# Computed effects of nanobody mutations at a mixed acidic and nonpolar site on a bacterial UDP-glucose 4-epimerase

The target was a bacterial UDP-glucose 4-epimerase, an enzyme that interconverts UDP-glucose and UDP-galactose; the sequence used may cover only one domain of it.

Target sequence: MASRGSVIPLWIDQIKSGKPITITDPNMTRFMMTLDDAVDLVLYAFEHGVNGDLFVQKAPAATLEVLAESLKELYRTDTEVKVIGTRHGEKLYETLVTREEMFRSEDMGEYFRVPADARDLNYDKFFVEGQEDISKVEDYHSHNTHRLDKEEMKQLLLKLPEVREDVLK

The binder was a nanobody, a single-domain antibody of 114 residues. Both chains are numbered sequentially as shown, not by an antibody scheme.

Starting nanobody sequence: QVQLVETGGGLVQPGGSLRLSCTASGFIFSGRFMTWYRQAPGKQRELVAVIDENGDPINYTDSVRGRFTISRDNTKNMVYLQMNSLKPEDTAVYYCNVLPRYSWGQGTQVTVSS

Predicted structure:
Amino acid sequence: MASRGSVIPLWIDQIKSGKPITITDPNMTRFMMTLDDAVDLVLYAFEHGVNGDLFVQKAPAATLEVLAESLKELYRTDTEVKVIGTRHGEKLYETLVTREEMFRSEDMGEYFRVPADARDLNYDKFFVEGQEDISKVEDYHSHNTHRLDKEEMKQLLLKLPEVREDVLK
Amino acid sequence: QVQLVETGGGLVQPGGSLRLSCTASGFIFSGRFMTWYRQAPGKQRELVAVIDENGDPINYTDSVRGRFTISRDNTKNMVYLQMNSLKPEDTAVYYCNVLPRYSWGQGTQVTVSS
């Protein structure tokens, strides 16, 4: 979240400069994952994985519209939001697990386990049960996960040191 | 394997008090913001209170400010909500979470009626 090249540092600078917030597409979504989430993922993988496993955490997402509105409310600004459109290969959402990977994955509750060898769990499950249809399996991406609302997004933004310092004076 | 277990709800008269507890497991509790939510019948779940990693409350929704107090015990992986001066509009199922990061628990029902 607030990593190098993300929209959050850009929008904070625009707000502080009295400039409009520039949004590519208000319906675009992004996963909202924190450093704490990354640490928990690593520990979970050490505890539950075997060599070659890929673990993916389930995470919430927000639209850019909700993210911008949340930031405006925290900073108590009424600056304009300018929609500039998507260009140059920008994606409307982020994909964490492809459909092929999801088909062979194990749902561990808060995580997906994607085994290195496709002959592992899912081939046996596919042949024995006969109930899962590969055509019904979808990618795991930021459009098809839990959405944060504005109040939730505001509280998550307060985990960022710059935001907390600017807002909780 | 993440578990969020809410307890302490019940039936109480207006003006009464309840203390809710949340036991958390399956993630590193001590570095997280913890949050209480509530959901009244037919309404969307709403944020009630937020506490930072150090045990400092950082937000309350306006309707509970001054009446509710969020607190935590990092040694027990617990977060609490002390609810005083309860009103009928506080009637809801109360949930805890990590800034709604994880699957919701069962919640605990709070009913305020005469």

The site on the target combined two kinds of surface. One helical stretch was acidic, with Asp36, Asp37 and Asp40 close to Leu43. Another helical region offered Glu152, Gln155, Leu156, Leu158, Lys159 and Arg164, and the loop residue Glu110 lay at the edge. In the starting model, the nanobody's Arg32 (CDR1) and Arg101 (CDR3) faced the aspartates, Phe33 (CDR1) lay against Leu158, Lys159 and Arg164, and Leu99 (CDR3) covered Gln155 and Leu156.

All structures and binding effects described here were computed; none was measured. Each variant was compared with the incumbent, the best design up to that point.

## 1. G31N and R101L

This variant carried G31N in CDR1 and R101L in CDR3. Computed binding went down sharply, and the incumbent stayed. Gly31 had made a backbone hydrogen bond to target Lys159, while Arg101 had formed a salt bridge with Asp37 and a side-chain hydrogen bond to the backbone of Lys58. The variant's pose was too uncertain to show what replaced them. Leucine cannot pair with an acid, which may have contributed, but the two mutations were not separated.

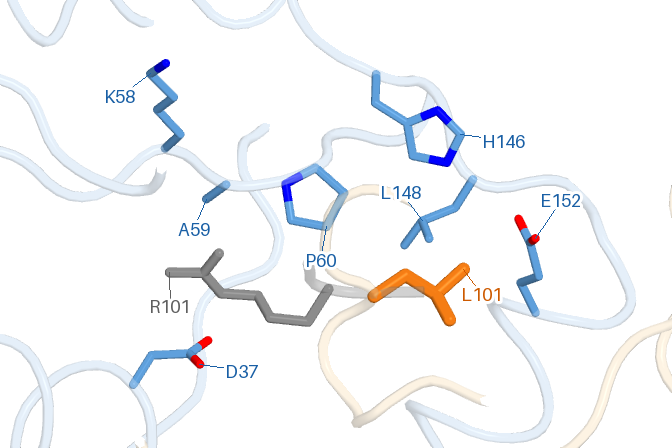
Close-up of R101L laid onto the earlier design's pose, with the old side chain in gray, the new one in orange and target residues including Asp37, Lys58 and Glu152 in blue. Throughout, dashed lines are the polar contacts of just the one model drawn; the text follows the consensus of the predictions, so the two can differ.

## 2. G31T and N59S

G31T in CDR1 was combined with N59S in CDR2. Computed binding went up, and both mutations were carried forward. Thr31 kept the backbone hydrogen bond to Lys159 and added a hydrogen bond to Asp36. At position 59, packing against Gln155 gave way to a hydrogen bond from Ser59 to the same residue. The nanobody's Tyr37 also gained a hydrogen bond to Glu152. The added polar contacts may explain the gain, though the pair does not show which mutation mattered more.

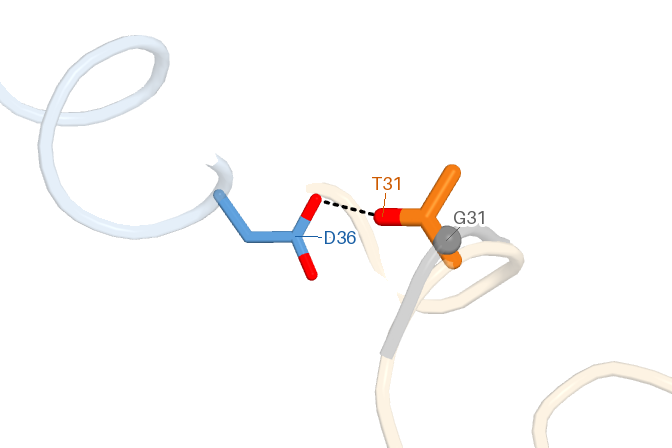
Close-up of G31T, with target residue Asp36 drawn.

## 3. F33L

The single mutation F33L, in CDR1, sent computed binding down by a large margin, so the incumbent was kept. Phe33 had packed on target Leu158, Lys159 and Arg164; Leu33 reached only Lys159. Leu47 and Pro100 picked up contacts with Gln155 and Leu156, but hydrogen bonds from Arg101 to the Lys58 backbone and from the Ser103 backbone to Glu110 disappeared. Leucine's smaller, non-aromatic side chain probably covered this patch less well.

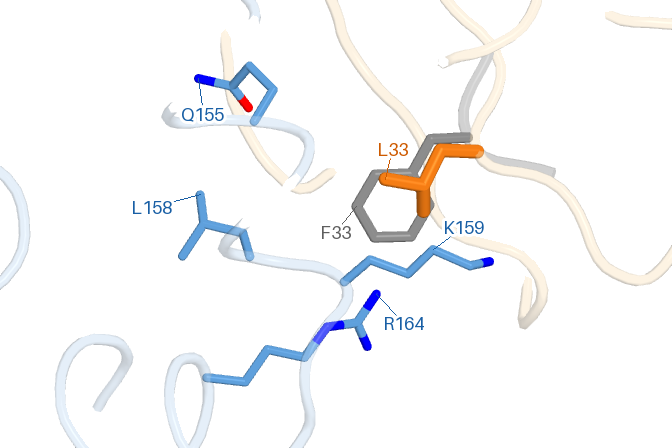
Close-up of F33L, with target residues Gln155, Leu158, Lys159 and Arg164 drawn.

## 4. T31I and R101D

Here T31I in CDR1 was paired with R101D in CDR3. The result was a steep drop in computed binding, and neither mutation was kept. Thr31 had bonded to Asp36 and, through its backbone, to Lys159; Arg101 had paired with Asp37. No reliable placement emerged for the new residues. An aspartate at 101 would be expected to repel Asp37, but isoleucine also removed a polar group at 31, so the cause remained shared.

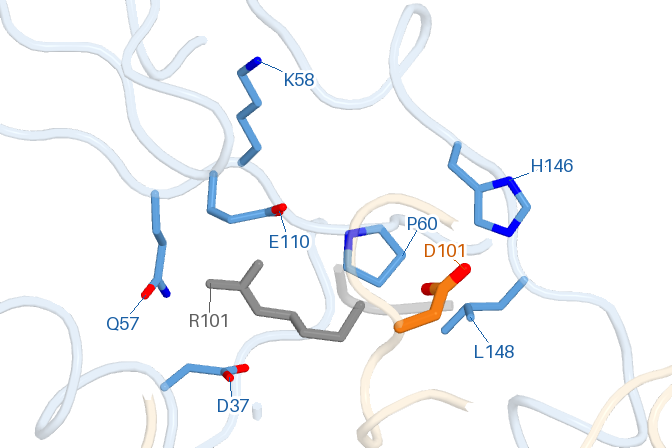
Close-up of R101D laid onto the earlier design's pose, with target residues including Asp37, Lys58 and Glu110 drawn.

## 5. R32N

R32N replaced an arginine in CDR1. Computed binding went down greatly, leaving the incumbent in place. Arg32 had formed salt bridges with Asp37 and Asp40, packed on Asp36 and Asp37, and bonded to the Asp36 backbone. Asn32 instead made one hydrogen bond to Lys159. Both Thr31 hydrogen bonds and the one from Arg101 to the Lys58 backbone were also lost. The likeliest reason is the loss of positive charge facing a cluster of acids.

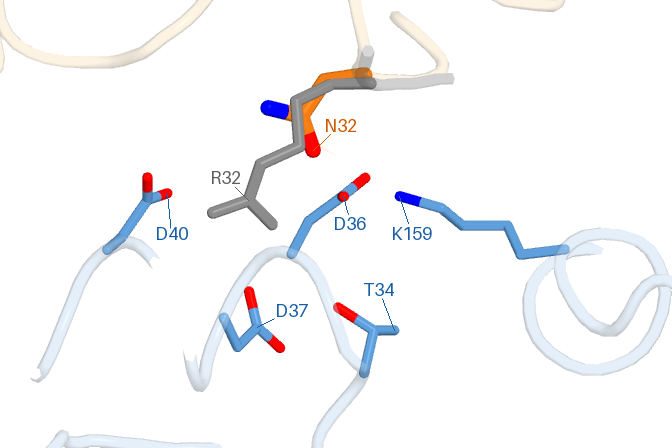
Close-up of R32N, with target residues Thr34, Asp36, Asp37, Asp40 and Lys159 drawn.

## 6. L99F

L99F enlarged a nonpolar side chain in CDR3. Computed binding fell heavily, and the incumbent stood. Phe99 still packed on Gln155 and Leu156, and it added Glu152. The losses lay in CDR1, where Ile28 no longer touched Leu43 and Thr31 gave up its hydrogen bonds to Asp36 and Lys159. The bulkier ring may have disturbed the fit of the neighboring loop.

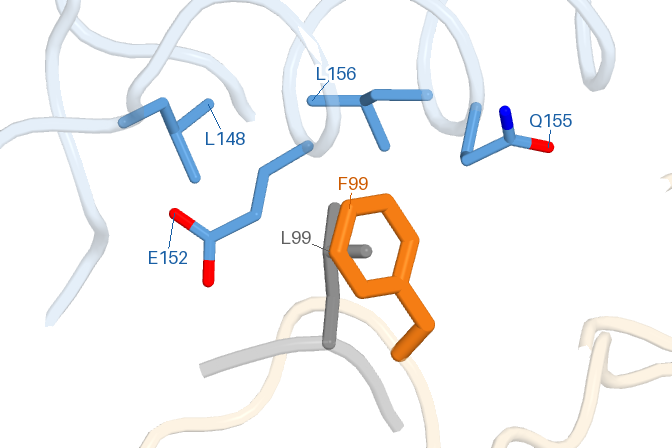
Close-up of L99F, with target residues Leu148, Glu152, Gln155 and Leu156 drawn.

## 7. S59G

S59G, in CDR2, tested one of the carried positions alone. Computed binding went down, though not drastically, and Ser59 was retained. Its hydrogen bond to Gln155 vanished, and Gly59 made no lasting contact with the target. Arg101 gained packing on Gln57, which evidently did not compensate. Glycine has no side chain with which to replace the lost hydrogen bond, a simple and probable reason.

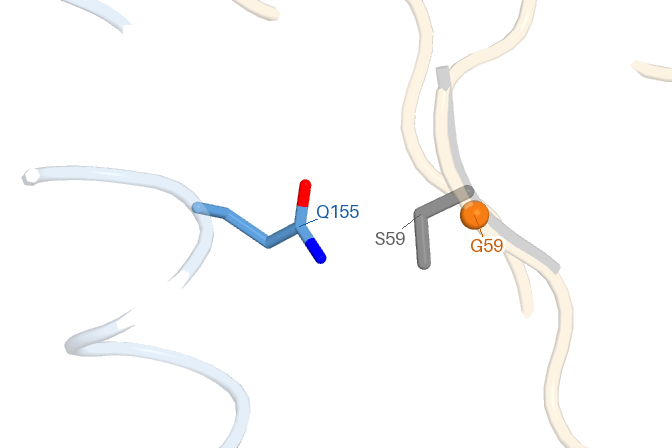
Close-up of S59G, with target residue Gln155 drawn.

## 8. I28F and F33H

I28F and F33H both fell in CDR1. Together they brought computed binding down severely, and the incumbent was unchanged. Ile28 had packed on Leu43, and Phe33 on Leu158, Lys159 and Arg164. The model settled on no dependable arrangement for the variant. Histidine is smaller and more polar than phenylalanine, which may have weakened the nonpolar contact, but the share due to I28F is unknown.

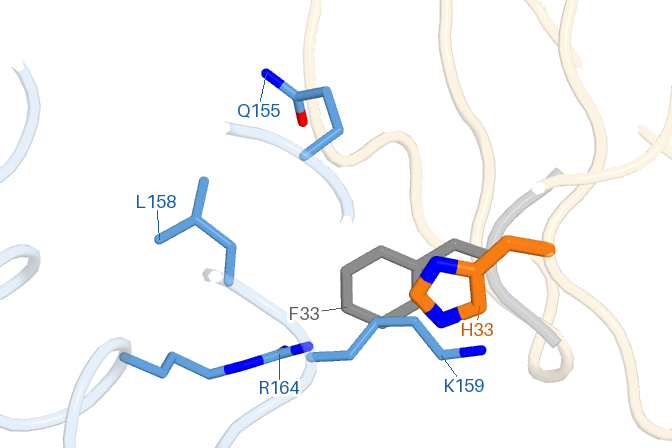
Close-up of F33H, with target residues Gln155, Leu158, Lys159 and Arg164 drawn.

## 9. F27Y and F33L

This variant joined F27Y to F33L, again in CDR1. Computed binding dropped far below the incumbent's, and the design was not adopted. Phe27 had made only marginal contact with Asp40, whereas Phe33 had packed broadly on Leu158, Lys159 and Arg164. The new pose was too unsure to read. Since F33L alone had already been costly, it may account for much of the fall; the effect of F27Y could not be judged.

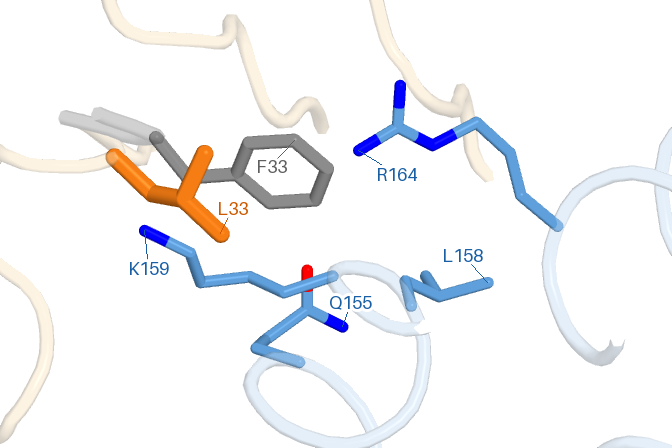
Close-up of F33L from the variant that also carried F27Y, with target residues Gln155, Leu158, Lys159 and Arg164 drawn.

## 10. V50I and S59P

Two CDR2 mutations, V50I and S59P, were made together. Computed binding went down by a wide margin, so Val50 and Ser59 remained. Both had engaged Gln155, Val50 by packing and Ser59 by a hydrogen bond. The variant's contacts could not be assigned with confidence. Proline lacks serine's hydroxyl and is more rigid, either of which might have hurt, but V50I was never examined separately.

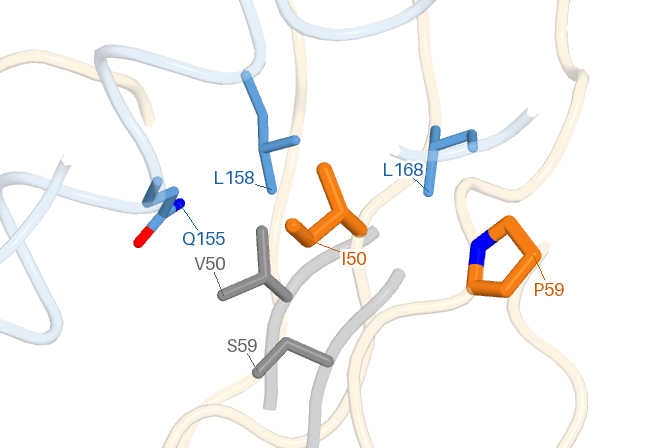
Close-up of V50I and S59P, with target residues Gln155, Leu158 and Leu168 drawn.

## 11. F33Y

F33Y kept the aromatic ring in CDR1 and added a hydroxyl. Even so, computed binding went down strongly, and Phe33 stayed. The phenylalanine had packed on Leu158, Lys159 and Arg164, but the tyrosine variant gave no trustworthy pose. The extra polar group may have been poorly accommodated; no contact was available to confirm this.

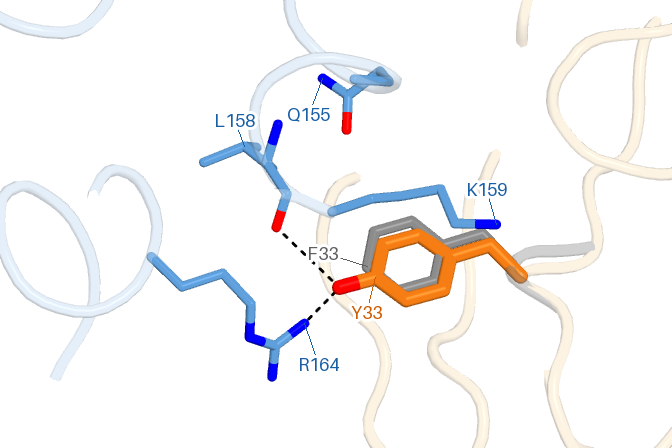
Close-up of F33Y, with target residues Gln155, Leu158, Lys159 and Arg164 drawn.

## 12. F33Q

F33Q put a flexible, uncharged polar side chain at the same CDR1 position. Computed binding sank far below that of the incumbent, which was retained. The packing of Phe33 on Leu158, Lys159 and Arg164 had no clear successor, because the model did not commit to a pose. Loss of the nonpolar ring is a plausible reason.

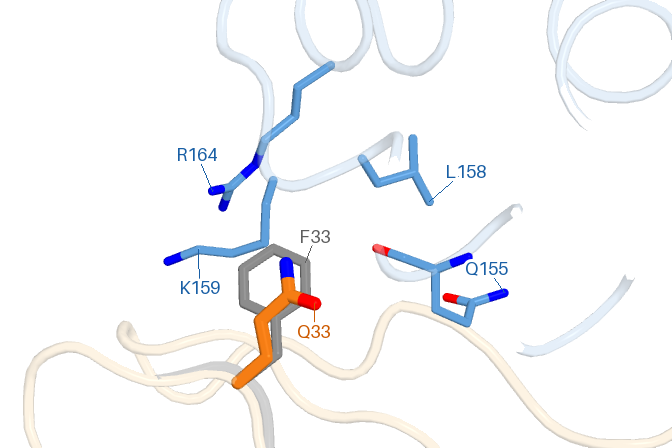
Close-up of F33Q laid onto the earlier design's pose, with target residues Gln155, Leu158, Lys159 and Arg164 drawn.

## 13. F33D

F33D introduced a negative charge beside two basic target residues. Computed binding went down, by less than with the other mutations tried at this position, and the incumbent held. Asp33 did form salt bridges with Lys159 and Arg164, but the whole pose shifted. Contacts from Val2 to Glu110, Ile28 to Leu43 and Thr31 to Asp36 were lost, while Leu47 packed on Gln155 and Asp62 paired with Arg76. The new charge pairs apparently did not repay the lost packing and the displaced contacts.

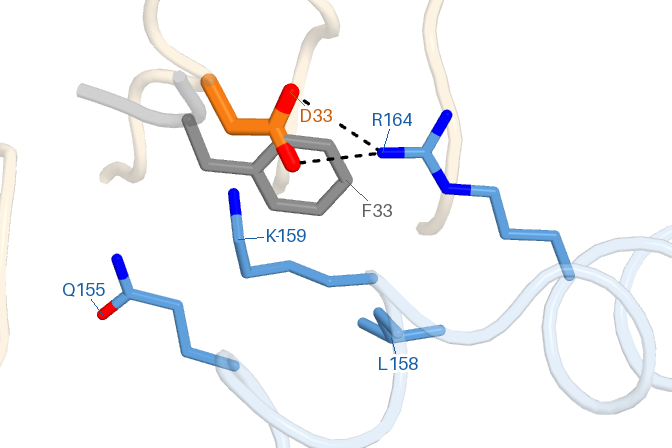
Close-up of F33D, with target residues Gln155, Leu158, Lys159 and Arg164 drawn.

## 14. T31Y

T31Y tested the other carried position alone, in CDR1. Computed binding went down moderately, and Thr31 was kept. The backbone hydrogen bond to Lys159 survived in Tyr31, but the hydrogen bond to Asp36 did not. Tyrosine also has a hydroxyl, so its much larger size may have prevented the same contact.

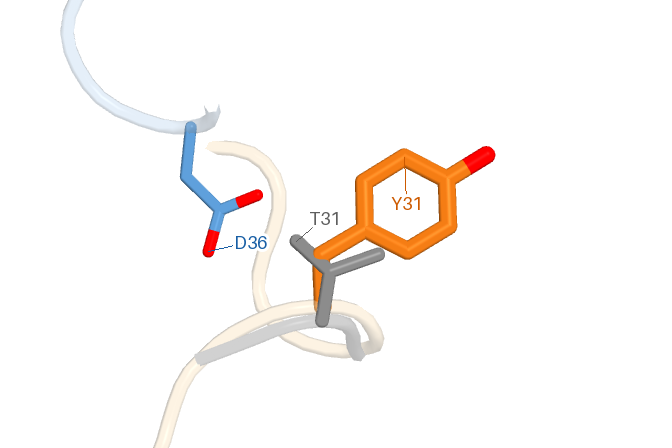
Close-up of T31Y, with target residue Asp36 drawn.

## 15. I28T

I28T exchanged a nonpolar CDR1 side chain for a small polar one. Computed binding went up, and the mutation joined the incumbent. Ile28 had packed on Leu43; Thr28 made hydrogen bonds to Asp40 through both its side chain and its backbone. CDR3 rearranged as well: Pro100 left Glu152 for Asp37, Pro60 and Leu156, and Arg101 gave up Asp37 and the Lys58 backbone. A polar side chain probably suited the acidic Asp40 better than isoleucine did.

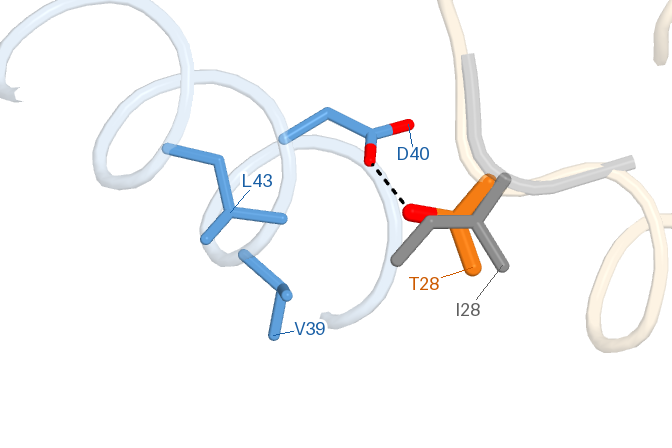
Close-up of I28T, with target residues Val39, Asp40 and Leu43 drawn.

## 16. L99R

L99R placed a long, charged side chain in CDR3. Computed binding went down dramatically, and the incumbent was kept. Leu99 had packed on Gln155 and Leu156, and no firm pose was found for Arg99. Putting a positive charge where a nonpolar side chain had met Leu156 was probably unfavorable.

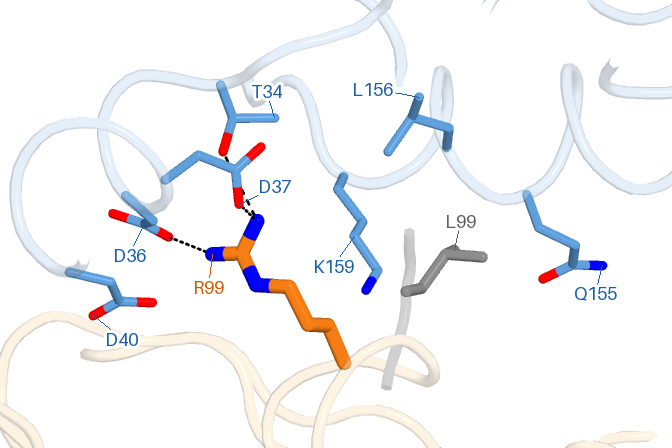
Close-up of L99R, with target residues including Asp37, Gln155, Leu156 and Lys159 drawn.

## 17. F33L and S103D

F33L returned, now alongside S103D in CDR3. Computed binding went down very substantially, and neither mutation was accepted. Phe33 had held its usual packing, and Ser103 had bonded to Glu110 through both backbone and side chain. The variant's pose was unresolved. Aspartate would be expected to repel Glu110, but F33L had been harmful by itself, so the contribution of S103D stayed open.

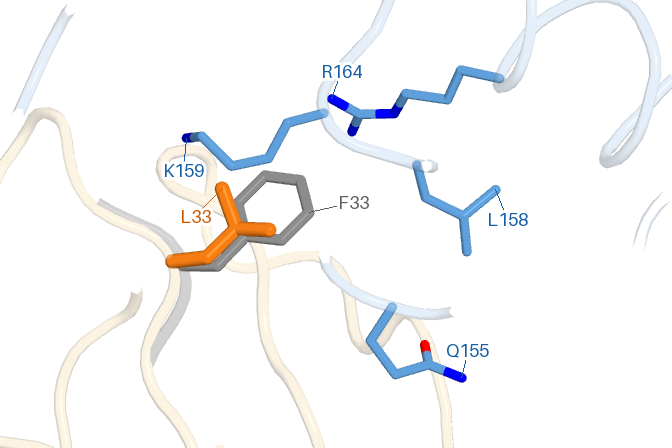
Close-up of F33L laid onto the earlier design's pose, with target residues Gln155, Leu158, Lys159 and Arg164 drawn.

## The final design

The best design was the I28T variant, which also carried G31T and N59S. Its computed binding was far above that of the starting nanobody, with moderate confidence in the modelled interface. There, Arg101 paired with Glu152, packed on His146 and bonded to the Arg147 backbone.

Final nanobody sequence: QVQLVETGGGLVQPGGSLRLSCTASGFTFSTRFMTWYRQAPGKQRELVAVIDENGDPISYTDSVRGRFTISRDNTKNMVYLQMNSLKPEDTAVYYCNVLPRYSWGQGTQVTVSS

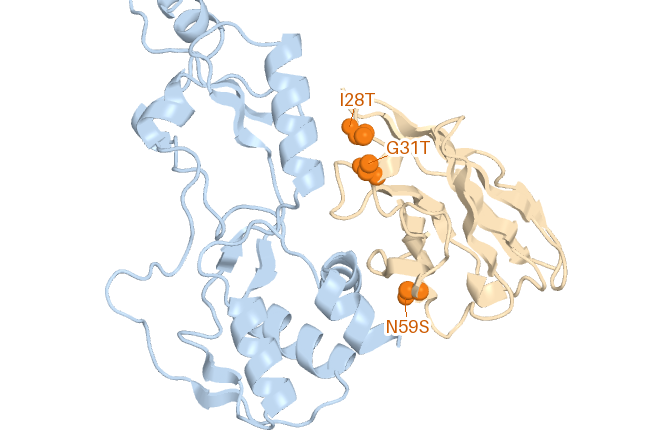
The whole final complex, with the target in pale blue, the binder in pale orange and the side chains that differ from the start as orange spheres.

## What this target wants from a binder

The predictions favored a binder that matched each half of the site with its own chemistry. Against Asp36, Asp37 and Asp40, they favored a positive charge at position 32 and small hydroxyl side chains at 28 and 31. Threonine at 28 was supported on its own; at 31 it arrived with N59S, although the later T31Y result also supported it.

Against Leu158, Lys159 and Arg164, the predictions favored phenylalanine at 33. Leucine, tyrosine, glutamine and aspartate each lowered computed binding alone, so neither an aromatic ring nor a complementary charge was enough. At 99, leucine was favored over both a larger ring and a charged chain. At 59, serine's hydrogen bond to Gln155 was worth keeping, since glycine was worse.

Some lessons were less certain. Arginine at 101 found acidic partners in both the starting and final models, but its replacements were tried only alongside other mutations. The same caution applies to serine at 103 near Glu110 and valine at 50 near Gln155. Overall, the predictions advised against removing positive charge from the acidic face, altering Phe33, or placing bulk or charge at Leu99.